# Design review: a nanobody against an AsnC/Lrp protein

The target was Transcription regulator AsnC/Lrp ligand binding domain-containing protein.

Target sequence: MVHAFIMVKTGAGESEQLLGPIRELEAVTEAHIVAGAYDVIAEVDTDAVYEVLKTASTRIQGLDGVADTKTYISLDD

Starting nanobody, numbered sequentially: QLQLVESGGGLVQAGGSMRLSCAASRNIADLMNGWHRQAPGKQRELVAKIIFGFLRYADSVKGRFTISRDNTKNTVYLQMNSLKVEDTAVYYCAAYDSDTQESYWGQGTQVTVSS

Backbone model:
Amino acid sequence: MVHAFIMVKTGAGESEQLLGPIRELEAVTEAHIVAGAYDVIAEVDTDAVYEVLKTASTRIQGLDGVADTKTYISLDD
Amino acid sequence: QLQLVESGGGLVQAGGSMRLSCAASRNIADLMNGWHRQAPGKQRELVAKIIFGFLRYADSVKGRFTISRDNTKNTVYLQMNSLKVEDTAVYYCAAYDSDTQESYWGQGTQVTVSS
């Protein structure tokens, strides 16, 4: 089991409307608005690192209003 | 290359408080930081993590421990309140760099809680 955080940068004013679509993704267990360099944090759990990266690069990045993502992987669990 | 150096450990009585510090050799703002601990004969376990102001805690320390960091001082803190004997462990500072996909660990600081 791989636990990870995907930091999401959105377009101006788009972060709240993106919470629903991000939370609906199968791998995403939680998502929250954050302040600072990024606008949303998505917590993910998957069977493999490849699935974390696919969630970030394909599924989250593919949503309208997502400008960028950055992935932090924890294997300490 | 990142060096992490823990400080602030020692002996404290149960119910007491202690603050650990972790000095980093470079800027930590883009890192995921954490505290882990290892009690004698046990596996190392997560205590707390922080990423861009987002905080996560082990259930055993929720409400008692607080992780924080000061990016201007490149320092991560663990404030430990209401300490229990079972909190006795070596505490390690950790960081994860997303750009290089590398983890970094300090040498650890001993915390001993006496009844």

Nothing here was measured; all structures and outcomes were predicted.

## 1. Binder positions 30 and 96

Mutating aspartate 30 to asparagine and tyrosine 96 to tryptophan was highly detrimental to predicted affinity. Asp30 had made a backbone hydrogen bond to target Tyr72, while Tyr96 lay against target Tyr72 and Ile73. No reliable pose emerged; the larger indole may have crowded that strand, but neither mutation was isolated.

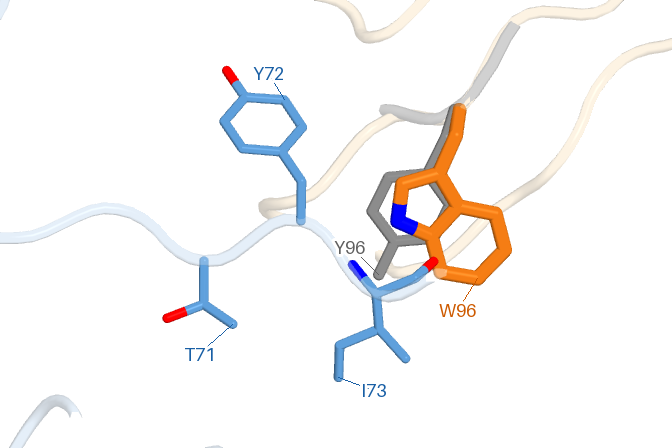
Tyrosine 96 (gray) to tryptophan (orange), overlaid on the parent pose, with target Thr71, Tyr72 and Ile73 (blue). Throughout, dashed lines are the polar contacts of just the one model drawn; the description keeps to bonds found in a majority of the models.

## 2. Binder positions 49, 52, 54 and 98

With lysine 49 to leucine, phenylalanine 52 to tryptophan, phenylalanine 54 to leucine and serine 98 to arginine, the binder was predicted to fall far short of the parent sequence. The original residues had covered target Phe5, Met7, Ile41 and Tyr72. The variant's placement was uncertain, though Arg98 might have been repelled by target Lys70.

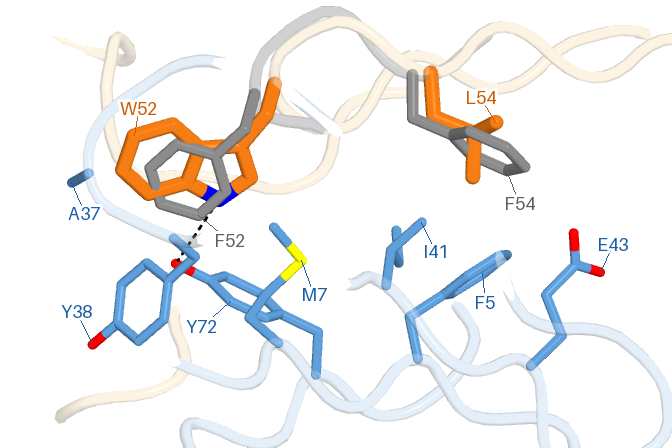
Phenylalanine 52 to tryptophan and phenylalanine 54 to leucine, with target Phe5, Met7 and Tyr38.

## 3. Binder positions 52, 96 and 98

In the variant with phenylalanine 52 to tryptophan, tyrosine 96 to histidine and serine 98 to lysine, modelled binding was far weaker than in the parent sequence. All three original residues had touched target Tyr72. Again no dependable pose formed, casting suspicion on the shared features: Trp52 and a positive charge at 98.

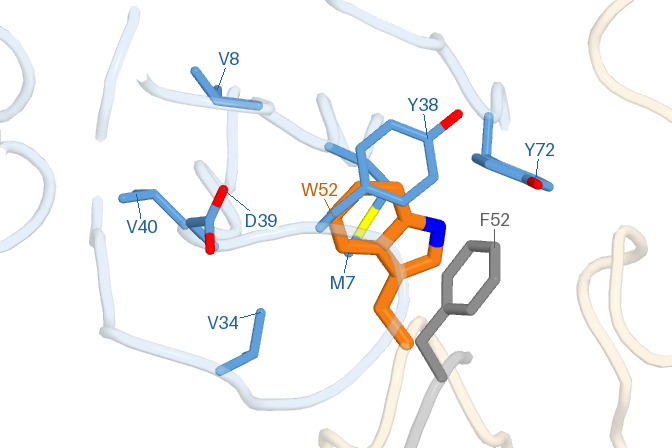
Phenylalanine 52 to tryptophan, overlaid on the parent pose, with target Met7, Tyr38 and Tyr72.

## 4. Binder positions 31 and 53

The binder with leucine 31 to isoleucine and glycine 53 to serine was a stronger predicted hit than the parent sequence. Position 31 only grazed target Tyr72 either way. Gly53 had lacked steady contacts, whereas Ser53 hydrogen-bonded to the loop backbone at target Ala35, a plausible source of the gain. Binder Asp30 also gained a salt bridge to target Lys70. Both mutations were carried forward.

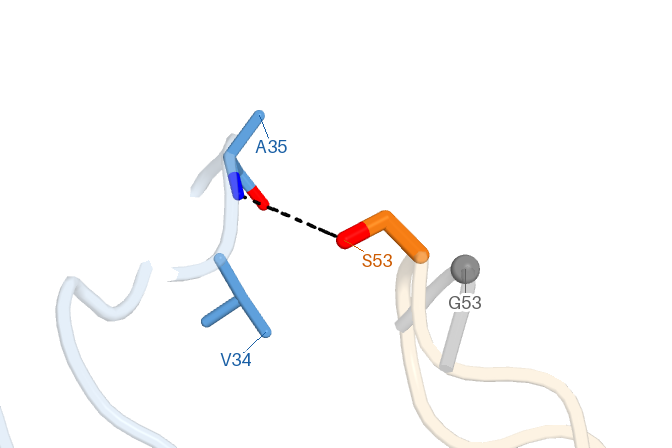
Glycine 53 to serine, with target Val34 and Ala35.

## 5. Binder positions 54 and 96

The variant with phenylalanine 54 to tyrosine and tyrosine 96 to phenylalanine was judged about equivalent to the parent sequence in predicted binding. Tyr54 stayed on target Phe5 and Ile41, adding contact with His32 and a hydrogen bond to Glu43. Phe96 retained target Tyr72, Ile73 and Leu75, suggesting that the hydroxyl at 96 was dispensable. The pair was not adopted.

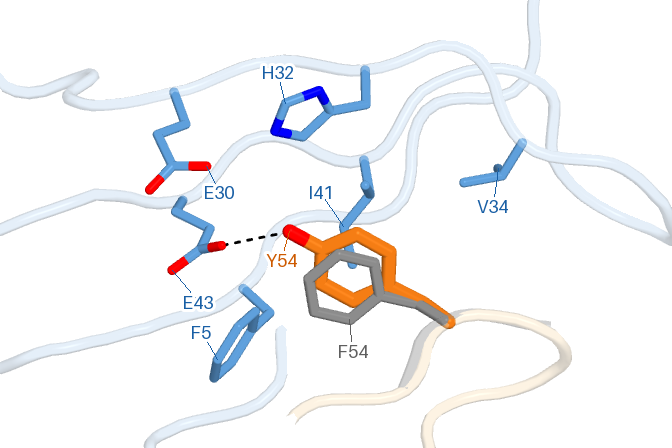
Phenylalanine 54 to tyrosine, with target Phe5, His32, Ile41 and Glu43.

## 6. Binder positions 54, 56 and 101

Mutating phenylalanine 54 to tyrosine, arginine 56 to glutamate and glutamine 101 to phenylalanine was detrimental to predicted affinity. Arg56 had formed salt bridges with target Glu30 and Glu43; Glu56 instead put a like charge beside Glu43, and Tyr54 made no hydrogen bond. Repulsion may have outweighed the new packing of Phe101 against target Leu53 and Ile73.

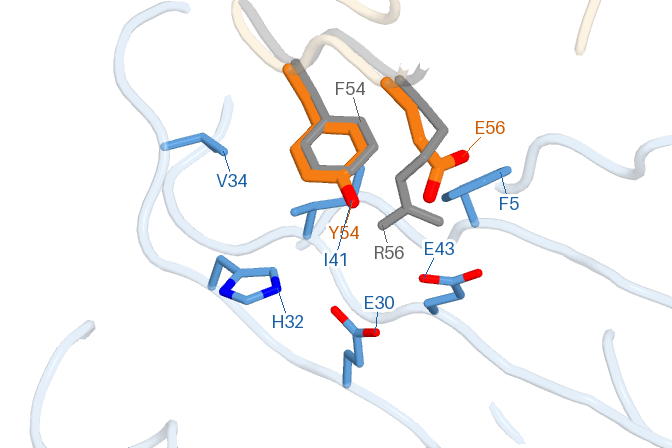
Phenylalanine 54 to tyrosine and arginine 56 to glutamate, with target Glu30 and Glu43.

## 7. Binder positions 51, 54 and 98

With isoleucine 51 to leucine, phenylalanine 54 to isoleucine and serine 98 to tryptophan, the modelled binder greatly underperformed the parent sequence. Ile51 and Phe54 had shared target Phe5, and Ser98 had hydrogen-bonded to the backbone of target Thr71. Tryptophan may have been too bulky there, but no trustworthy pose confirmed this.

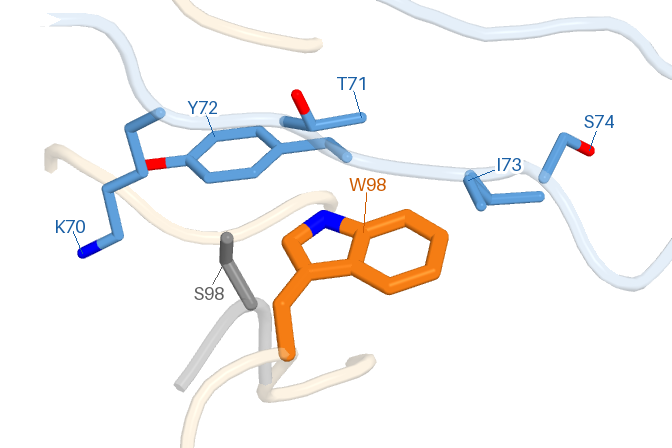
Serine 98 to tryptophan, with target Lys70, Thr71 and Tyr72.

## 8. Binder positions 54 and 96

In the variant with phenylalanine 54 to leucine and tyrosine 96 to lysine, computed binding was far weaker than in the parent sequence. One ring had covered target Phe5 and Ile41, the other target Tyr72, Ile73 and Leu75. The new pose was unresolved, but a charged lysine probably suited that hydrophobic surface poorly.

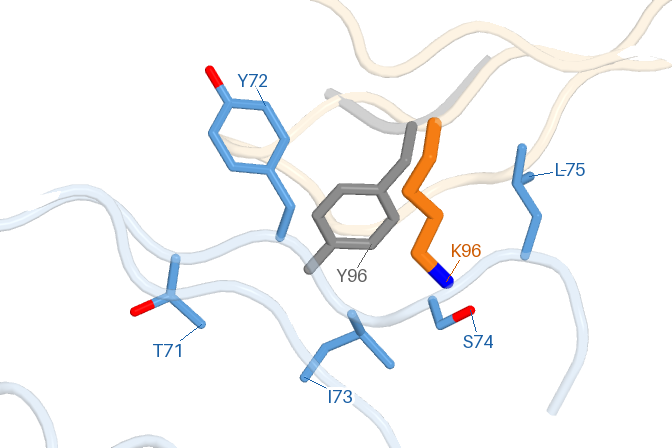
Tyrosine 96 to lysine, with target Tyr72, Ile73 and Leu75.

## 9. Binder positions 32 and 94

The binder with methionine 32 to isoleucine and alanine 94 to valine was a much weaker predicted hit than the parent sequence. Flexible Met32 had rested on target Phe5 and Tyr72, while Ala94 skimmed target Leu75. The branched replacements may have fitted poorly, although the binder could not be placed reliably.

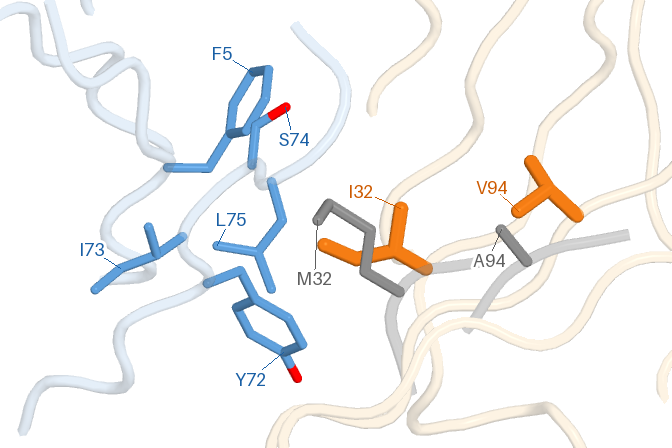
Methionine 32 to isoleucine and alanine 94 to valine, with target Phe5, Tyr72 and Leu75.

## 10. Binder positions 49, 51, 53 and 99

The variant with lysine 49 to aspartate, isoleucine 51 to threonine, serine 53 to threonine and aspartate 99 to threonine was predicted to bind far worse than the parent sequence. No clear pose emerged. Shorter side chains facing target Phe5 and loss of Asp99's salt bridge to target Lys70 were both possible causes.

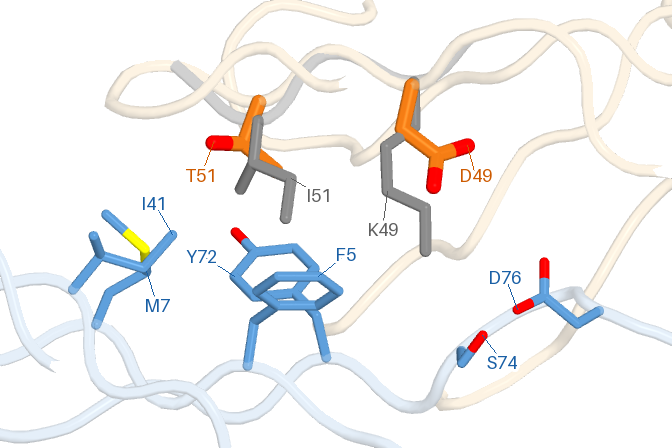
Isoleucine 51 to threonine and lysine 49 to aspartate, overlaid on the parent pose, with target Phe5, Met7 and Asp76.

## 11. Binder positions 30, 32, 49 and 51

Mutating aspartate 30 to tyrosine, methionine 32 to lysine, lysine 49 to valine and isoleucine 51 to tryptophan severely reduced predicted affinity. The mutations removed Asp30's salt bridge to target Lys70 and put charge and bulk at positions that had met target Phe5 and Tyr72. Their separate effects were unclear, as was the pose.

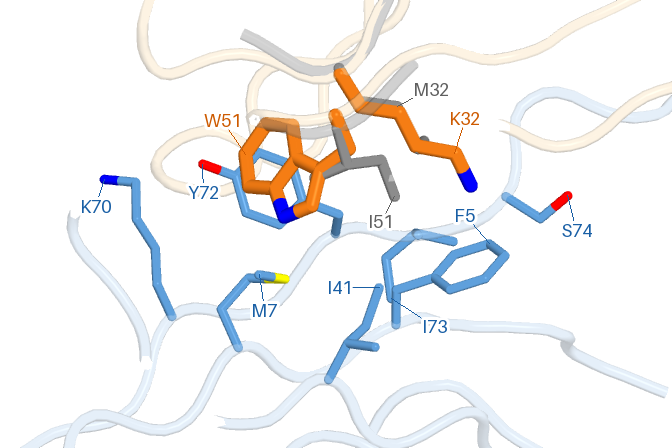
Isoleucine 51 to tryptophan and methionine 32 to lysine, overlaid on the parent pose, with target Phe5 and Tyr72.

## 12. Binder positions 31, 51 and 95

With isoleucine 31 to histidine, isoleucine 51 to arginine and alanine 95 to phenylalanine, the binder was predicted to trail the parent sequence widely. Only Ile51 had made substantial contact, with target Phe5, Met7 and Tyr72. Burying arginine there was probably costly, though no convincing complex was obtained.

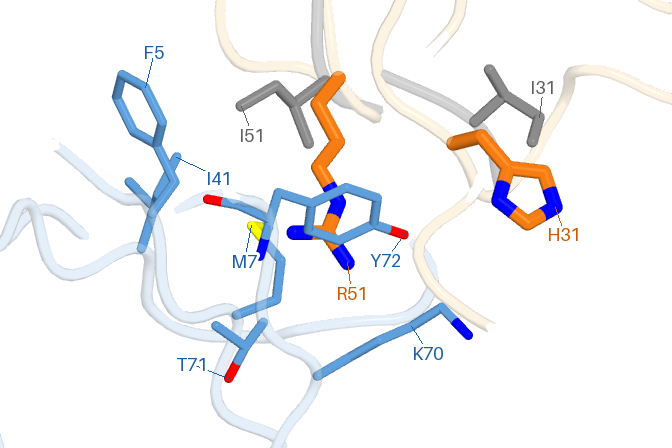
Isoleucine 51 to arginine and isoleucine 31 to histidine, overlaid on the parent pose, with target Phe5, Met7 and Tyr72.

## 13. Binder positions 52 and 98

In the variant with phenylalanine 52 to glycine and serine 98 to proline, modelled binding was about as strong as in the parent sequence. Gly52 gave up target Met7, Tyr38 and Tyr72. Pro98 stayed against target Lys70 and Tyr72 without serine's hydrogen bond. The contacts did not explain why these losses were tolerated, and neither mutation was kept.

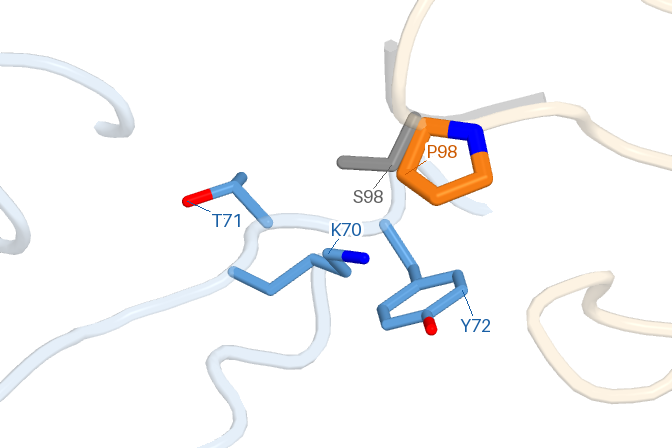
Serine 98 to proline, with target Lys70, Thr71 and Tyr72.

## 14. Binder positions 33, 56 and 96

The binder with asparagine 33 to leucine, arginine 56 to glutamate and tyrosine 96 to phenylalanine was a predicted hit comparable to the parent sequence. Position 33 remained without steady contacts, and Phe96 preserved tyrosine's packing. Glu56 again traded two salt bridges for a like charge near target Glu43, so those bridges appeared nonessential. The parent sequence stood.

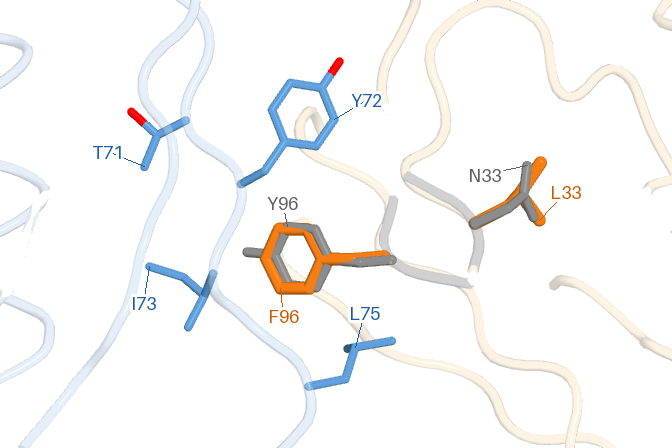
Tyrosine 96 to phenylalanine and asparagine 33 to leucine, with target Tyr72, Ile73 and Leu75.

## 15. Binder positions 54, 96 and 103

The variant with phenylalanine 54 to tyrosine, tyrosine 96 to phenylalanine and serine 103 to alanine was judged better than the parent sequence in predicted binding. Tyr54 hydrogen-bonded to target Glu43, and Ala103 settled against target Leu75, which serine had only brushed. Ala103 alone distinguished this from variant 5, suggesting that its methyl group suited the leucine better in this background. All three mutations were carried forward.

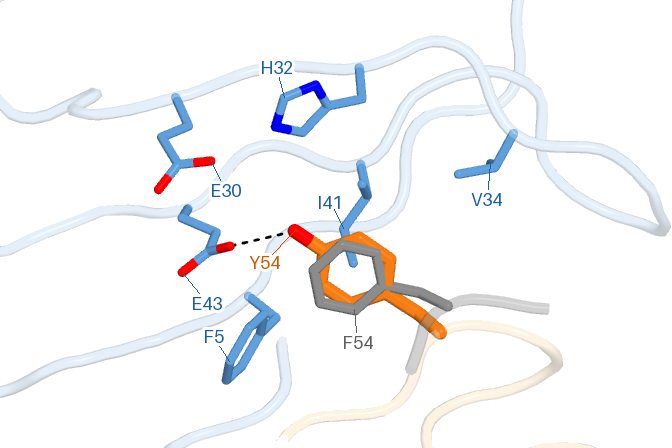
Phenylalanine 54 to tyrosine, with target Phe5, His32, Ile41 and Glu43.

## 16. Binder positions 33, 98 and 101

Mutating asparagine 33 to leucine, serine 98 to proline and glutamine 101 to phenylalanine had little expected effect on affinity. Pro98 added contact with target Lys70. Phe101 exchanged a hydrogen bond to the backbone of target Thr71 for packing against target Val49, Leu53, Thr71 and Ile73, perhaps an even trade. The variant was not adopted.

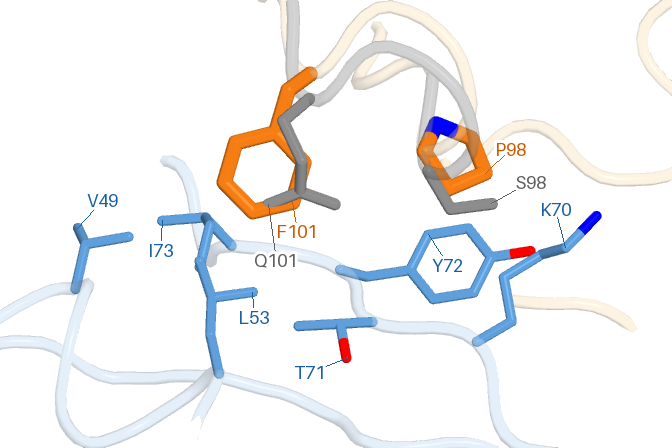
Glutamine 101 to phenylalanine and serine 98 to proline, with target Val49, Leu53 and Lys70.

## 17. Binder positions 31, 56, 98 and 101

With isoleucine 31 to aspartate, arginine 56 to glutamate, serine 98 to proline and glutamine 101 to phenylalanine, the binder was predicted to outperform the parent sequence. Pro98 and Phe101 packed as in variant 16, while Asp31 scarcely reached target Tyr72. Glu56 lost the bridge to target Glu43 and lay near the like-charged target Asp76, which paired with binder Lys49. That pairing had also appeared in variant 16, so the contacts left the gain largely unexplained. All four mutations were carried forward.

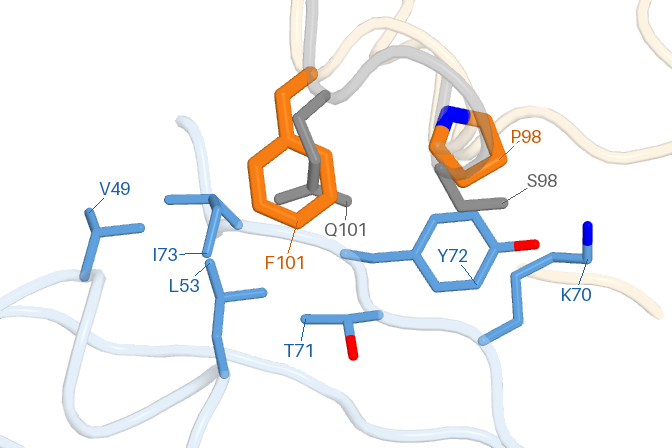
Glutamine 101 to phenylalanine and serine 98 to proline, with target Val49, Leu53 and Tyr72.

## 18. Binder positions 96, 101 and 103

In the variant with phenylalanine 96 to tyrosine, phenylalanine 101 to tyrosine and alanine 103 to aspartate, computed binding was far weaker than in the parent sequence. Tyr96 kept the same partners, but Tyr101 retained only target Leu53, and Asp103 hardly met target Leu75. Binder Lys49 also lost its salt bridge. Added polarity probably suited this hydrophobic patch poorly.

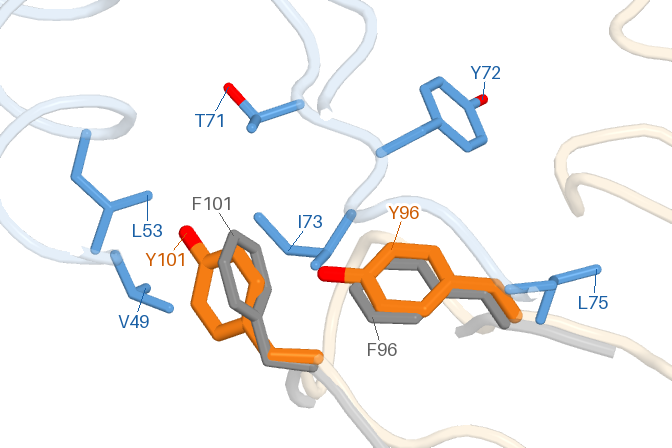
Phenylalanine 96 to tyrosine and phenylalanine 101 to tyrosine, with target Leu53, Ile73 and Leu75.

## The best design and what the predictions favored

Variant 17 was the best overall, predicted to bind far better than the starting nanobody.

Final sequence: QLQLVESGGGLVQAGGSMRLSCAASRNIADDMNGWHRQAPGKQRELVAKIIFSYLEYADSVKGRFTISRDNTKNTVYLQMNSLKVEDTAVYYCAAFDPDTFEAYWGQGTQVTVSS

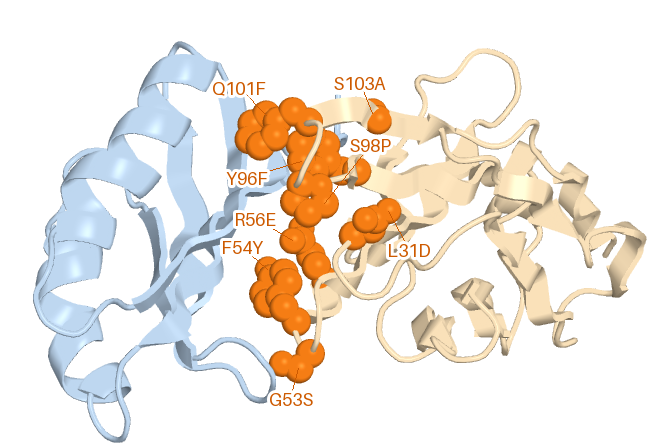
The final complex, with the target pale blue, the binder pale orange and mutated side chains as orange spheres.

The predictions favored hydrophobic cover for target Phe5, Met7 and Tyr72, supplied by binder Met32, Ile51 and aromatic rings at 54 and 96. Binder Phe101 extended that cover to the target helix at Val49 and Leu53, and small, nonpolar Ala103 suited target Leu75. Compact serine or proline worked at binder position 98, while the ring at 52 was dispensable alongside Pro98.

The favored polar contacts joined binder Ser53 to the backbone of target Ala35, Tyr54 to target Glu43, Lys49 to target Asp76, and Asp99 to target Lys70, with a backbone hydrogen bond between binder Asp30 and target Tyr72. Binder position 56 showed no consistent charge preference.

The predictions disfavored variants that replaced Met32 or Ile51, lost the ring at 54, carried tryptophan at 52 or 96, put large residues at 98, or introduced charge at 96 or 103. These mutations always came in combinations, so each individual warning remained an inference.